# Interface mutations in a minibinder against an MmcQ-like protein

Target, an MmcQ-like protein from Pseudomonadota: MADGADLRRMALALPGTTEAPHFDRAAFKADRIFVTLDSSERTANFKFTPDEQEFKCQLAPEVFKPIDNGWGRQGWTTAMLAEATPDDLQAALEMAHAHAVGKPKRKRSDGLVSGSSSGAESRW

Starting binder, 67 residues: GEEDENFTQDQVMELAHRLAIIASKGDSEKKMAEYLKSLSPKARRALYIWLKWNDEKLAKVVKKYLQ

Predicted starting complex, target first:
């Protein structure tokens, strides 16, 4: 259904995304790496949150499988590209890319921003 | 030269996860140093390459041992 050329094209179309060699794979990154493409171009590893991983793996278990290691438990997920539709792939790329842009390190200039939540959760 | 392509992403993810577990345990500097020194120079370089894109804080720790 989809292939590595589809993944590469779609990933590079996302804002700020570049490609570089990464071990035995090609990595696509914005501020951080969010997907890597296997050298055979048959699978790709996506950086999801654990909730996103659960959602994708439940919805399309033939396409998305958690990586069997500690990083898999943090959300890294393998996609079988031949099992994915282009729409599946595009949605997965956008989901992972959203985490790879912006400031996960909370930017030094705004370490207090977490207090903007409604009053119940983040007093501290 | 040294090639980081001796390691697959899966292998380096495992090495990095082990470091992350050590780092999560508080007062972890000595144990991280012991772990990193037990690795080959190629393994430490692979860890750094993975971590610079995935965990900058740990990447800086590993960078100290790349010699």
């Amino acid at each position: 259904m989809a292939d590595g050329a589809d993944l590469r094209r779609m990933a590079l179309a996302l804002p700020g995304t570049t490609e570089a060699p990464h071990f035995d794979r090609a990595a696509f990154k914005a501020d951080r790496i969010f997907v890597t493409l296997d050298s055979s171009e048959r699978t790709a590893n996506f950086k999801f949150t654990p909730d996103e991983q659960e959602f994708k793996c439940q919805l399309a278990p033939e396409v998305f499988k958690p990586i069997d290691n500690g990083w898999g438990r943090q959300g890294w997920t393998t996609a079988m590209l031949a099992e994915a539709t282009p729409d599946d792939l595009q949605a997965a790329l956008e989901m992972a890319h959203a985490h790879a842009v912006g400031k996960p390190k909370r930017k030094r200039s705004d370490g207090l921003v977490s207090g903007s939540s409604s009053g119940a959760e983040s007093r501290w | 030269g040294e090639e980081d392509e001796n390691f697959t992403q899966d292998q380096v993810m495992e090495l990095a996860h082990r470091l992350a577990i050590i780092a999560s345990k508080g007062d972890s500097e000595k144990k991280m140093a012991e772990y990193l020194k037990s690795l080959s120079p190629k393994a430490r370089r692979a860890l750094y390459i993975w971590l610079k894109w995935n965990d900058e804080k740990l990447a800086k720790v590993v960078k100290k041992y790349l010699q």

The target site combined aromatic side chains (H22, F23, W71, W76) and isoleucines (I33, I67) with basic residues (R25, K29, K47) and polar groups (D24, T36, N45, N69). All structures and binding outcomes were computed, not measured.

Each candidate was compared with the parent, the best design up to that point. Residues below belong to the binder unless marked as the target's.

## 1. A20->L, W53->E

With A20->L and W53->E, the candidate outperformed the starting design in silico and became the parent. A defined binding mode appeared where there had been none. E53, in helix 3, formed a salt bridge with target K29, packed against target I33 and hydrogen-bonded to that residue's backbone, while its own backbone bonded to target K47. L20, in helix 1, only grazed target Q74. Charge pairing plausibly helped, but neither mutation was isolated.

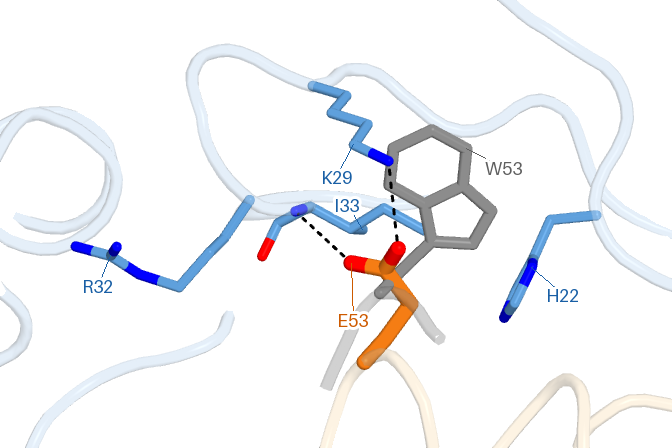
W53->E near target K29 and I33, with the old side chain gray, the new one orange and target residues blue. Dashes in these pictures mark polar contacts in a single prediction; the discussion ignores those that don't recur across predictions.

## 2. T8->Y, V12->I, W50->M

The combination of T8->Y, V12->I and W50->M greatly underperformed the parent. No reliable complex was predicted. Previously, loop residue T8 had touched target D24, V12 target F23, and W50 target F23, W71 and W76. Methionine may have been a poor substitute for that broad ring.

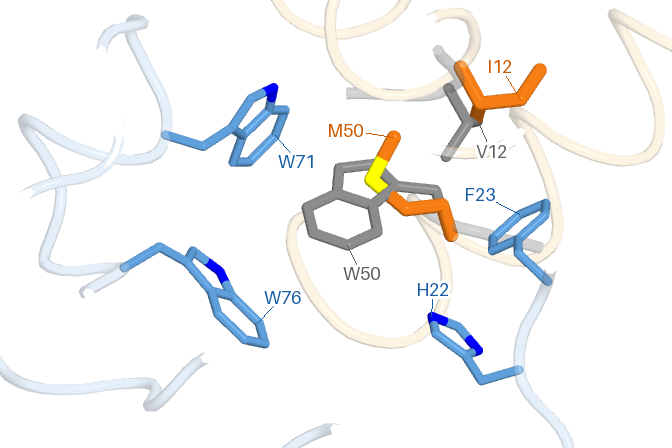
W50->M and V12->I, overlaid on the parent's pose, with target F23, W71 and W76.

## 3. Q9->Y

Q9->Y outperformed the parent by a wide margin and was kept. In helix 1, glutamine had hydrogen-bonded to target R25, T36 and N45. Tyrosine lay against target H22 and R25 and preserved the backbone bond to target D24, while neighbouring D10 gained a salt bridge with target R25. Ring packing and charge pairing apparently outweighed the lost bonds.

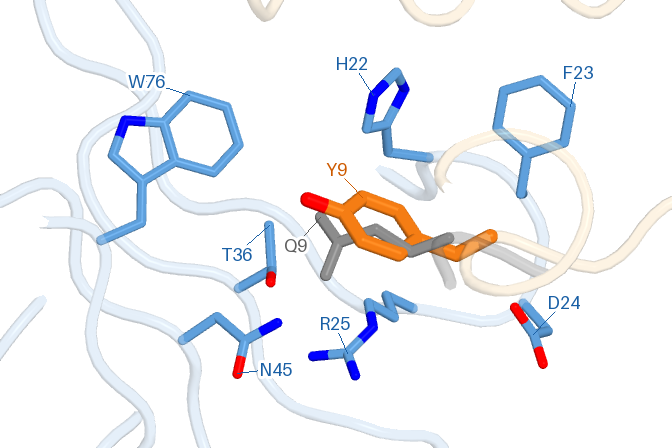
Q9->Y among target H22, D24, R25, T36 and N45.

## 4. W50->Y, E53->V

Together, W50->Y and E53->V underperformed severely in silico. The binder could no longer be placed with confidence. Tyrosine remained aromatic, whereas valine could not reproduce the salt bridge to target K29, making it the likelier cause.

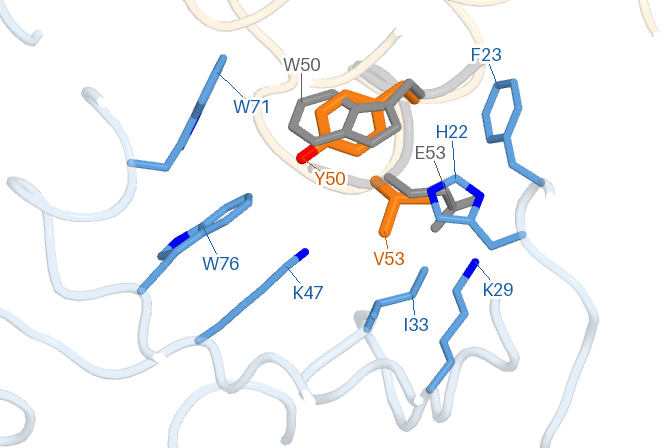
W50->Y and E53->V on the parent's pose, beside target F23, K29 and W71.

## 5. F7->I, V12->A, H17->D

The candidate carrying F7->I, V12->A and H17->D outperformed the parent and replaced it. Loop residue I7 still brushed target F23, and A12 packed against it. Like histidine, D17 contacted target N69 and hydrogen-bonded to the target G70 backbone. New packing elsewhere, of Y9 on target T36 and N54 on target W71, suggested a closer overall fit.

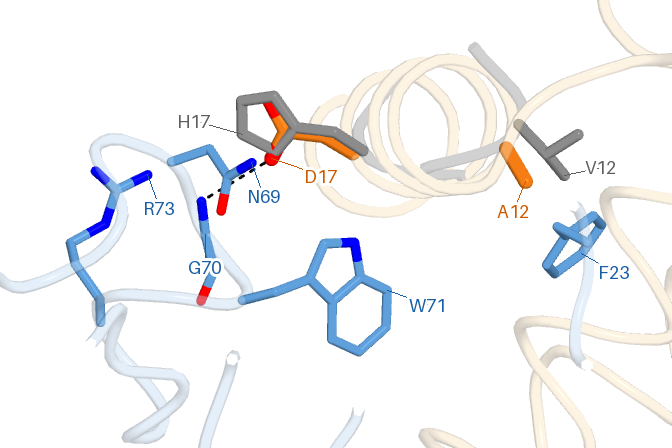
H17->D and V12->A with target F23, N69 and G70.

## 6. I7->F, E14->Q, I49->D

I7->F, E14->Q and I49->D roughly matched the parent and were not adopted. F7 engaged target F23 more fully, D49 in helix 3 still touched that ring, and position 14 made no lasting contact in either form. Gains and losses elsewhere may have cancelled.

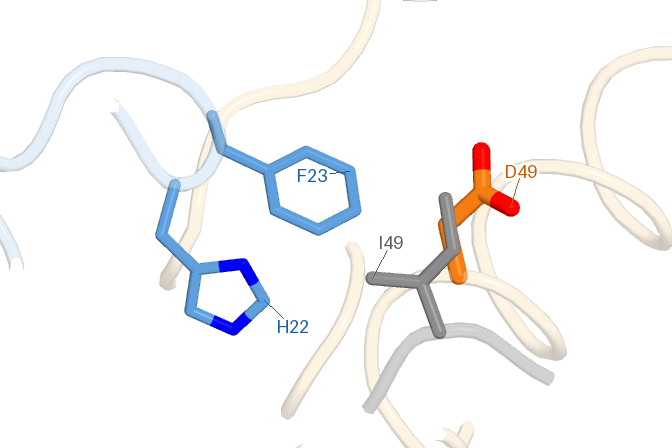
I49->D beside target H22 and F23.

## 7. L51->I, E53->Y, N54->M

Combining L51->I, E53->Y and N54->M produced a candidate that greatly underperformed. All three helix 3 positions still touched the target, but Y53 lost the salt bridge to target K29 and the hydrogen bonds to target I33 and K47. M54 lost its hydrogen bond to target W76 and its contact with target W71. Packing apparently could not replace these polar interactions.

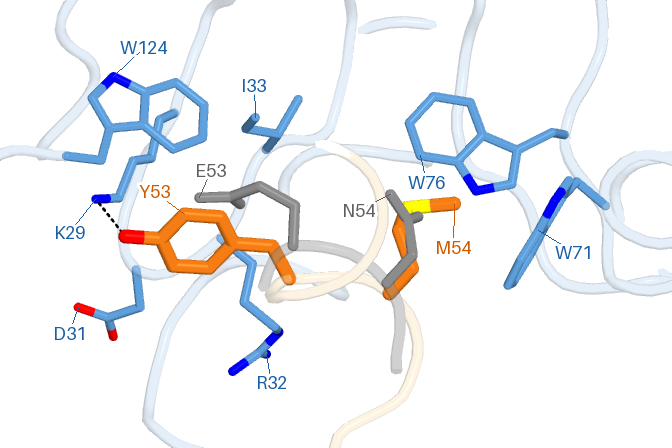
E53->Y and N54->M with target K29, I33, W71 and W76.

## 8. W50->Y

Alone, W50->Y performed about level with the parent, which was retained. Tyrosine still reached target F23 and W71, so a smaller ring seemed sufficient. This pointed toward E53->V as the problem in candidate 4, although the parent had since changed.

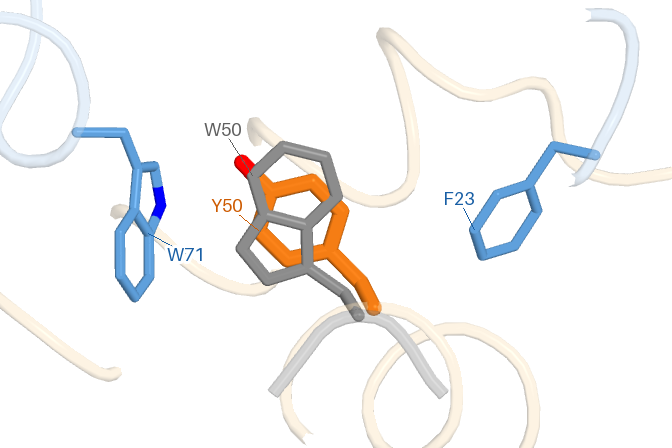
W50->Y with target F23 and W71.

## 9. I7->F, I49->Q

The pair I7->F and I49->Q heavily underperformed in silico. No dependable pose emerged. Glutamine replaced a hydrophobic partner of target F23, yet the similar candidate 6 had been tolerated, so the contacts did not explain the severity.

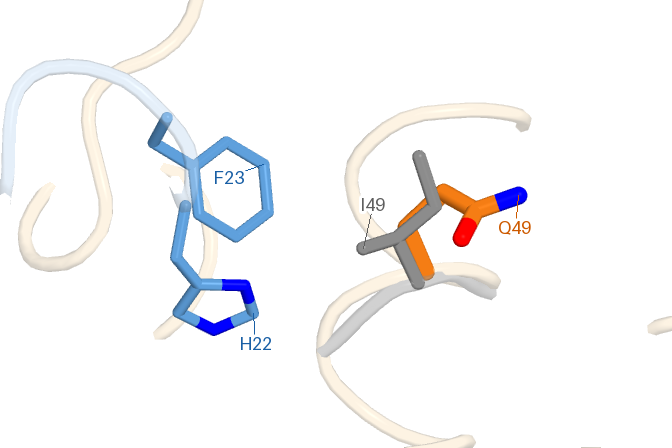
I49->Q superposed on the parent's pose, near target H22 and F23.

## 10. L20->E, I49->Y, D55->V

With L20->E, I49->Y and D55->V, the design underperformed by a large margin. Its placement became uncertain. In the parent, L20 had rested on target G70 and W71, I49 on target F23, and loop residue D55 on target W71. Putting a charge in leucine's place was one possible cost.

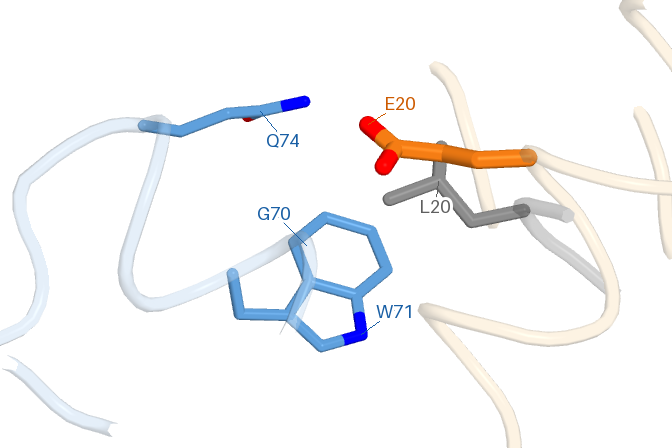
L20->E on the parent's pose, with target G70, W71 and Q74.

## 11. M13->W, I49->Y, W50->M

M13->W, I49->Y and W50->M jointly underperformed the parent by far. In helix 1, W13 kept contact with target W71 but exchanged target I67 for target W76. Y49 only skimmed target H22 and F23, and M50 no longer reached target W71. The added rings seemingly failed to offset looser helix 3 packing.

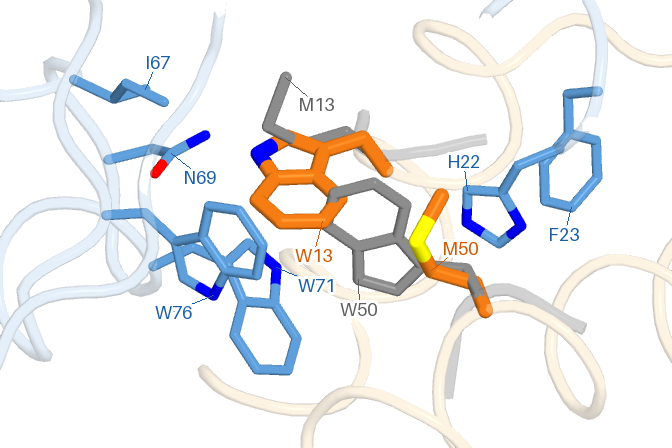
M13->W and W50->M among target F23, I67, W71 and W76.

## 12. I49->V, L51->P

The candidate with I49->V and L51->P underperformed sharply. It had no well-defined complex. The replaced residues had contacted target F23 and W71, respectively. Proline lacks the backbone hydrogen needed for helical bonding and probably disturbed helix 3.

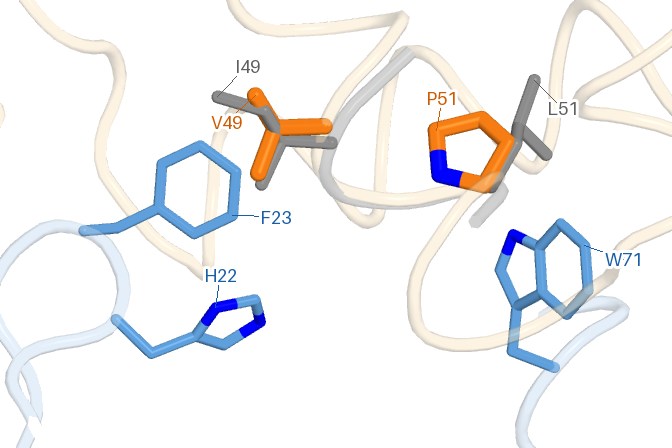
I49->V and L51->P overlaid on the parent's pose, with target F23 and W71.

## 13. M13->V, D17->Y, L51->W

In silico, M13->V, D17->Y and L51->W greatly underperformed. The binding mode was unresolved. Valine may have been too short to span target I67 and W71, while the larger rings at positions 17 and 51 may have crowded target N69 through W71.

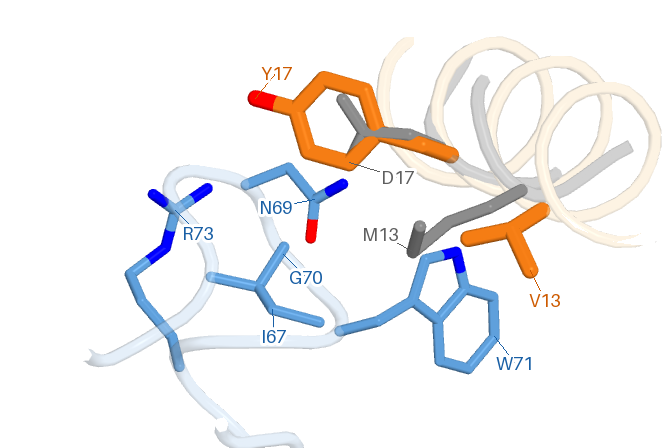
D17->Y and M13->V on the parent's pose, near target I67, N69, G70 and W71.

## 14. I49->D

By itself, I49->D underperformed the parent. Aspartate still touched target F23, but M13 and N54 lost contact with target W71, and E53 lost its bond to the target I33 backbone. A carboxylate probably suited the aromatic surface less well, a cost the accompanying mutations in candidate 6 may have offset.

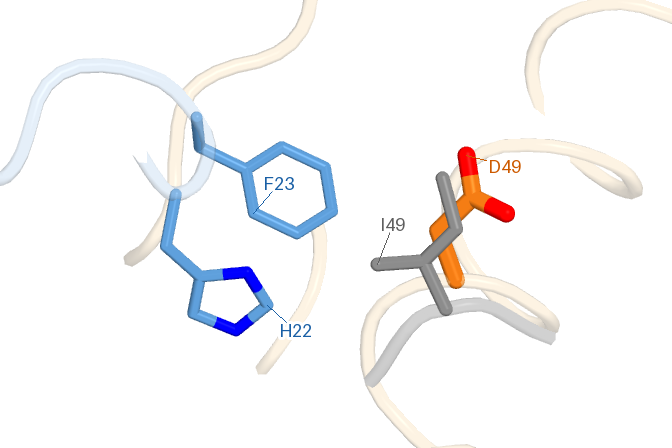
I49->D next to target H22 and F23.

## 15. I7->F, D10->N

Paired, I7->F and D10->N underperformed severely. The binder shifted, and neither residue held a stable target contact. Neutral asparagine could not keep the salt bridge to target R25. That loss was a plausible cause, although F7 could have contributed.

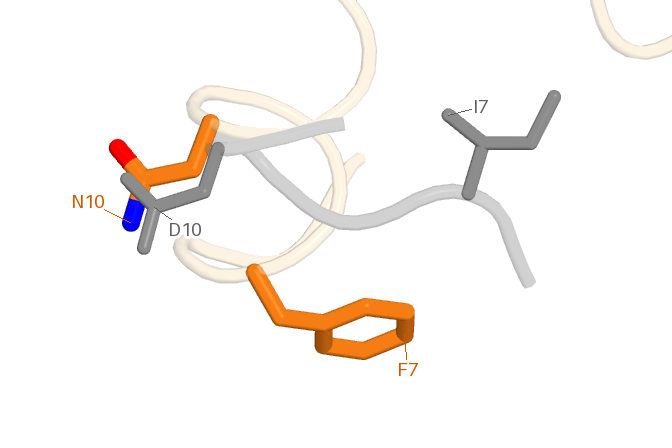
D10->N and I7->F, with the old binder laid onto the new pose.

## 16. Y9->L, W50->F

The candidate bearing Y9->L and W50->F underperformed in silico. Both positions kept their packing partners, but L9 lacked the hydrogen bond that Y9 made to target N45 in the parent. The missing hydroxyl may have mattered, though the mutations were not separated.

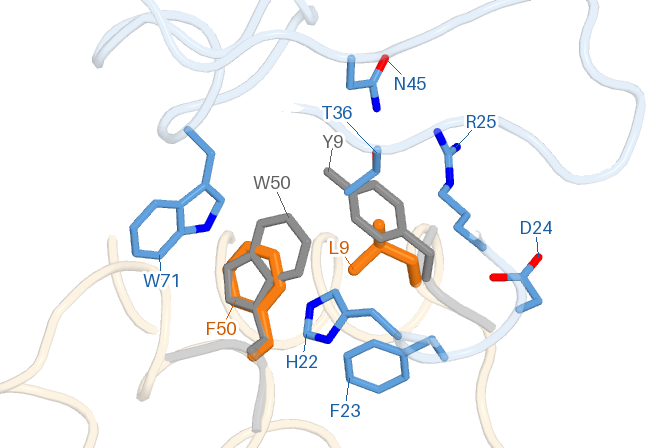
Y9->L and W50->F with target F23, R25, N45 and W71.

## 17. Y9->L, L20->E

Y9->L with L20->E greatly underperformed the parent. L9 lost contact with target H22 and N45, E20 with target G70, and D55 with target W71. The larger drop than in candidate 16 suggested that glutamate fitted position 20 poorly, consistent with candidate 10.

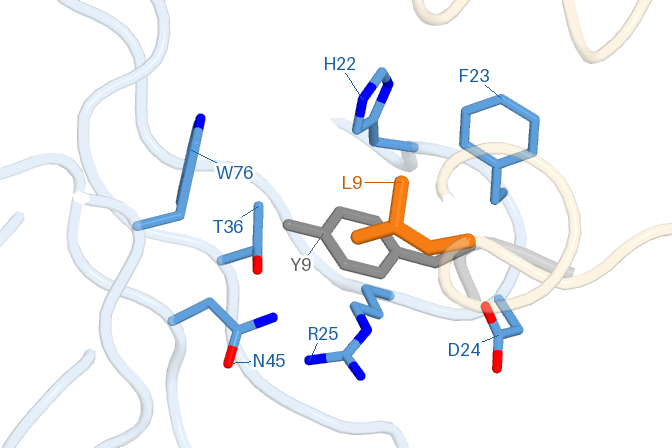
Y9->L among target H22, F23, R25, T36 and N45.

## 18. T8->G, Y9->I, D10->T

Introduced together, T8->G, Y9->I and D10->T underperformed by a wide margin. G8 scarcely reached target D24, I9 no longer met target H22, T36 or N45, and T10 lost the salt bridge to target R25. The surviving backbone bond to target D24 was apparently insufficient.

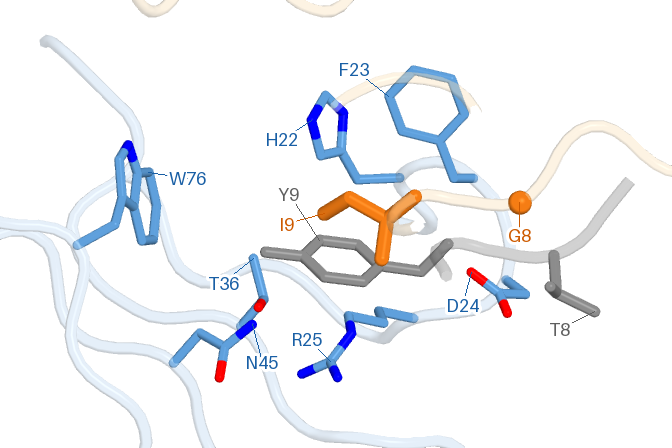
Y9->I and T8->G near target H22, F23, D24 and R25.

## 19. Y9->Q, D17->W, A46->L

The set Y9->Q, D17->W and A46->L heavily underperformed in silico. No credible pose remained. Q9 reversed the favourable mutation of candidate 3, but glutamine had earlier supported a defined complex. Extra bulk at position 17, beside target N69, or at position 46 in helix 3, against target F23, therefore probably contributed.

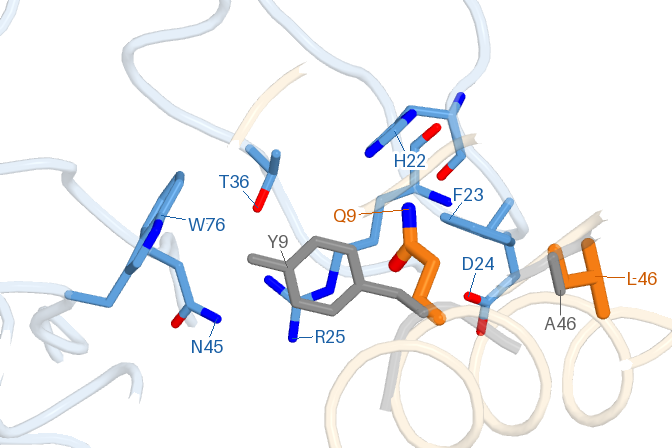
Y9->Q and A46->L on the parent's pose, with target F23, R25 and N45.

## The best design

Candidate 5 was best overall, carrying F7->I, Q9->Y, V12->A, H17->D, A20->L and W53->E. It far outperformed the start in silico, and its interface was predicted with confidence.

Sequence: GEEDENITYDQAMELADRLLIIASKGDSEKKMAEYLKSLSPKARRALYIWLKENDEKLAKVVKKYLQ

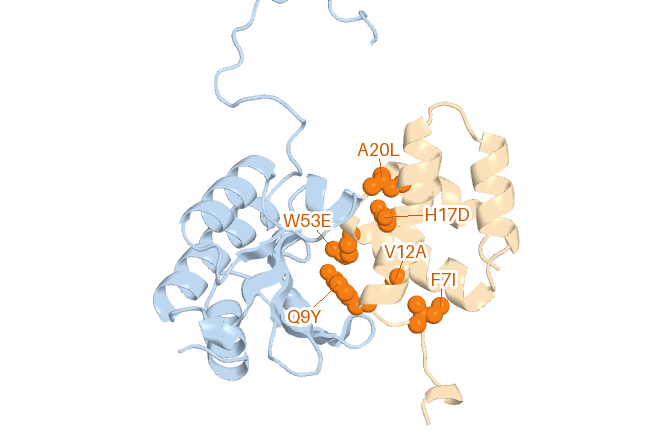
The whole complex, with the target pale blue, the binder pale orange and side chains changed from the start as orange spheres.

## What this target wants from a binder

The predictions favoured hydrophobic packing by helices 1 and 3 around two target rings. A12, A46 and I49 met target F23, while M13, A16, L20 and L51 met target W71. An aromatic residue at position 50 spanned both, with tryptophan and tyrosine performing similarly.

Around this core, they favoured acids at positions 10 and 53, opposite target R25 and K29. Tyrosine at position 9, the only gain traced to a single mutation, combined broad packing with a hydrogen bond to target N45. D17 and N54 added hydrogen bonds to the target G70 backbone and target W76.

The predictions argued against removing either salt bridge, replacing Y9, placing charge at position 20 or 49, and putting methionine at 50, proline in helix 3 or extra bulk at 17 or 46. Most of these cautions came from combined mutations, so their individual effects remained inferences.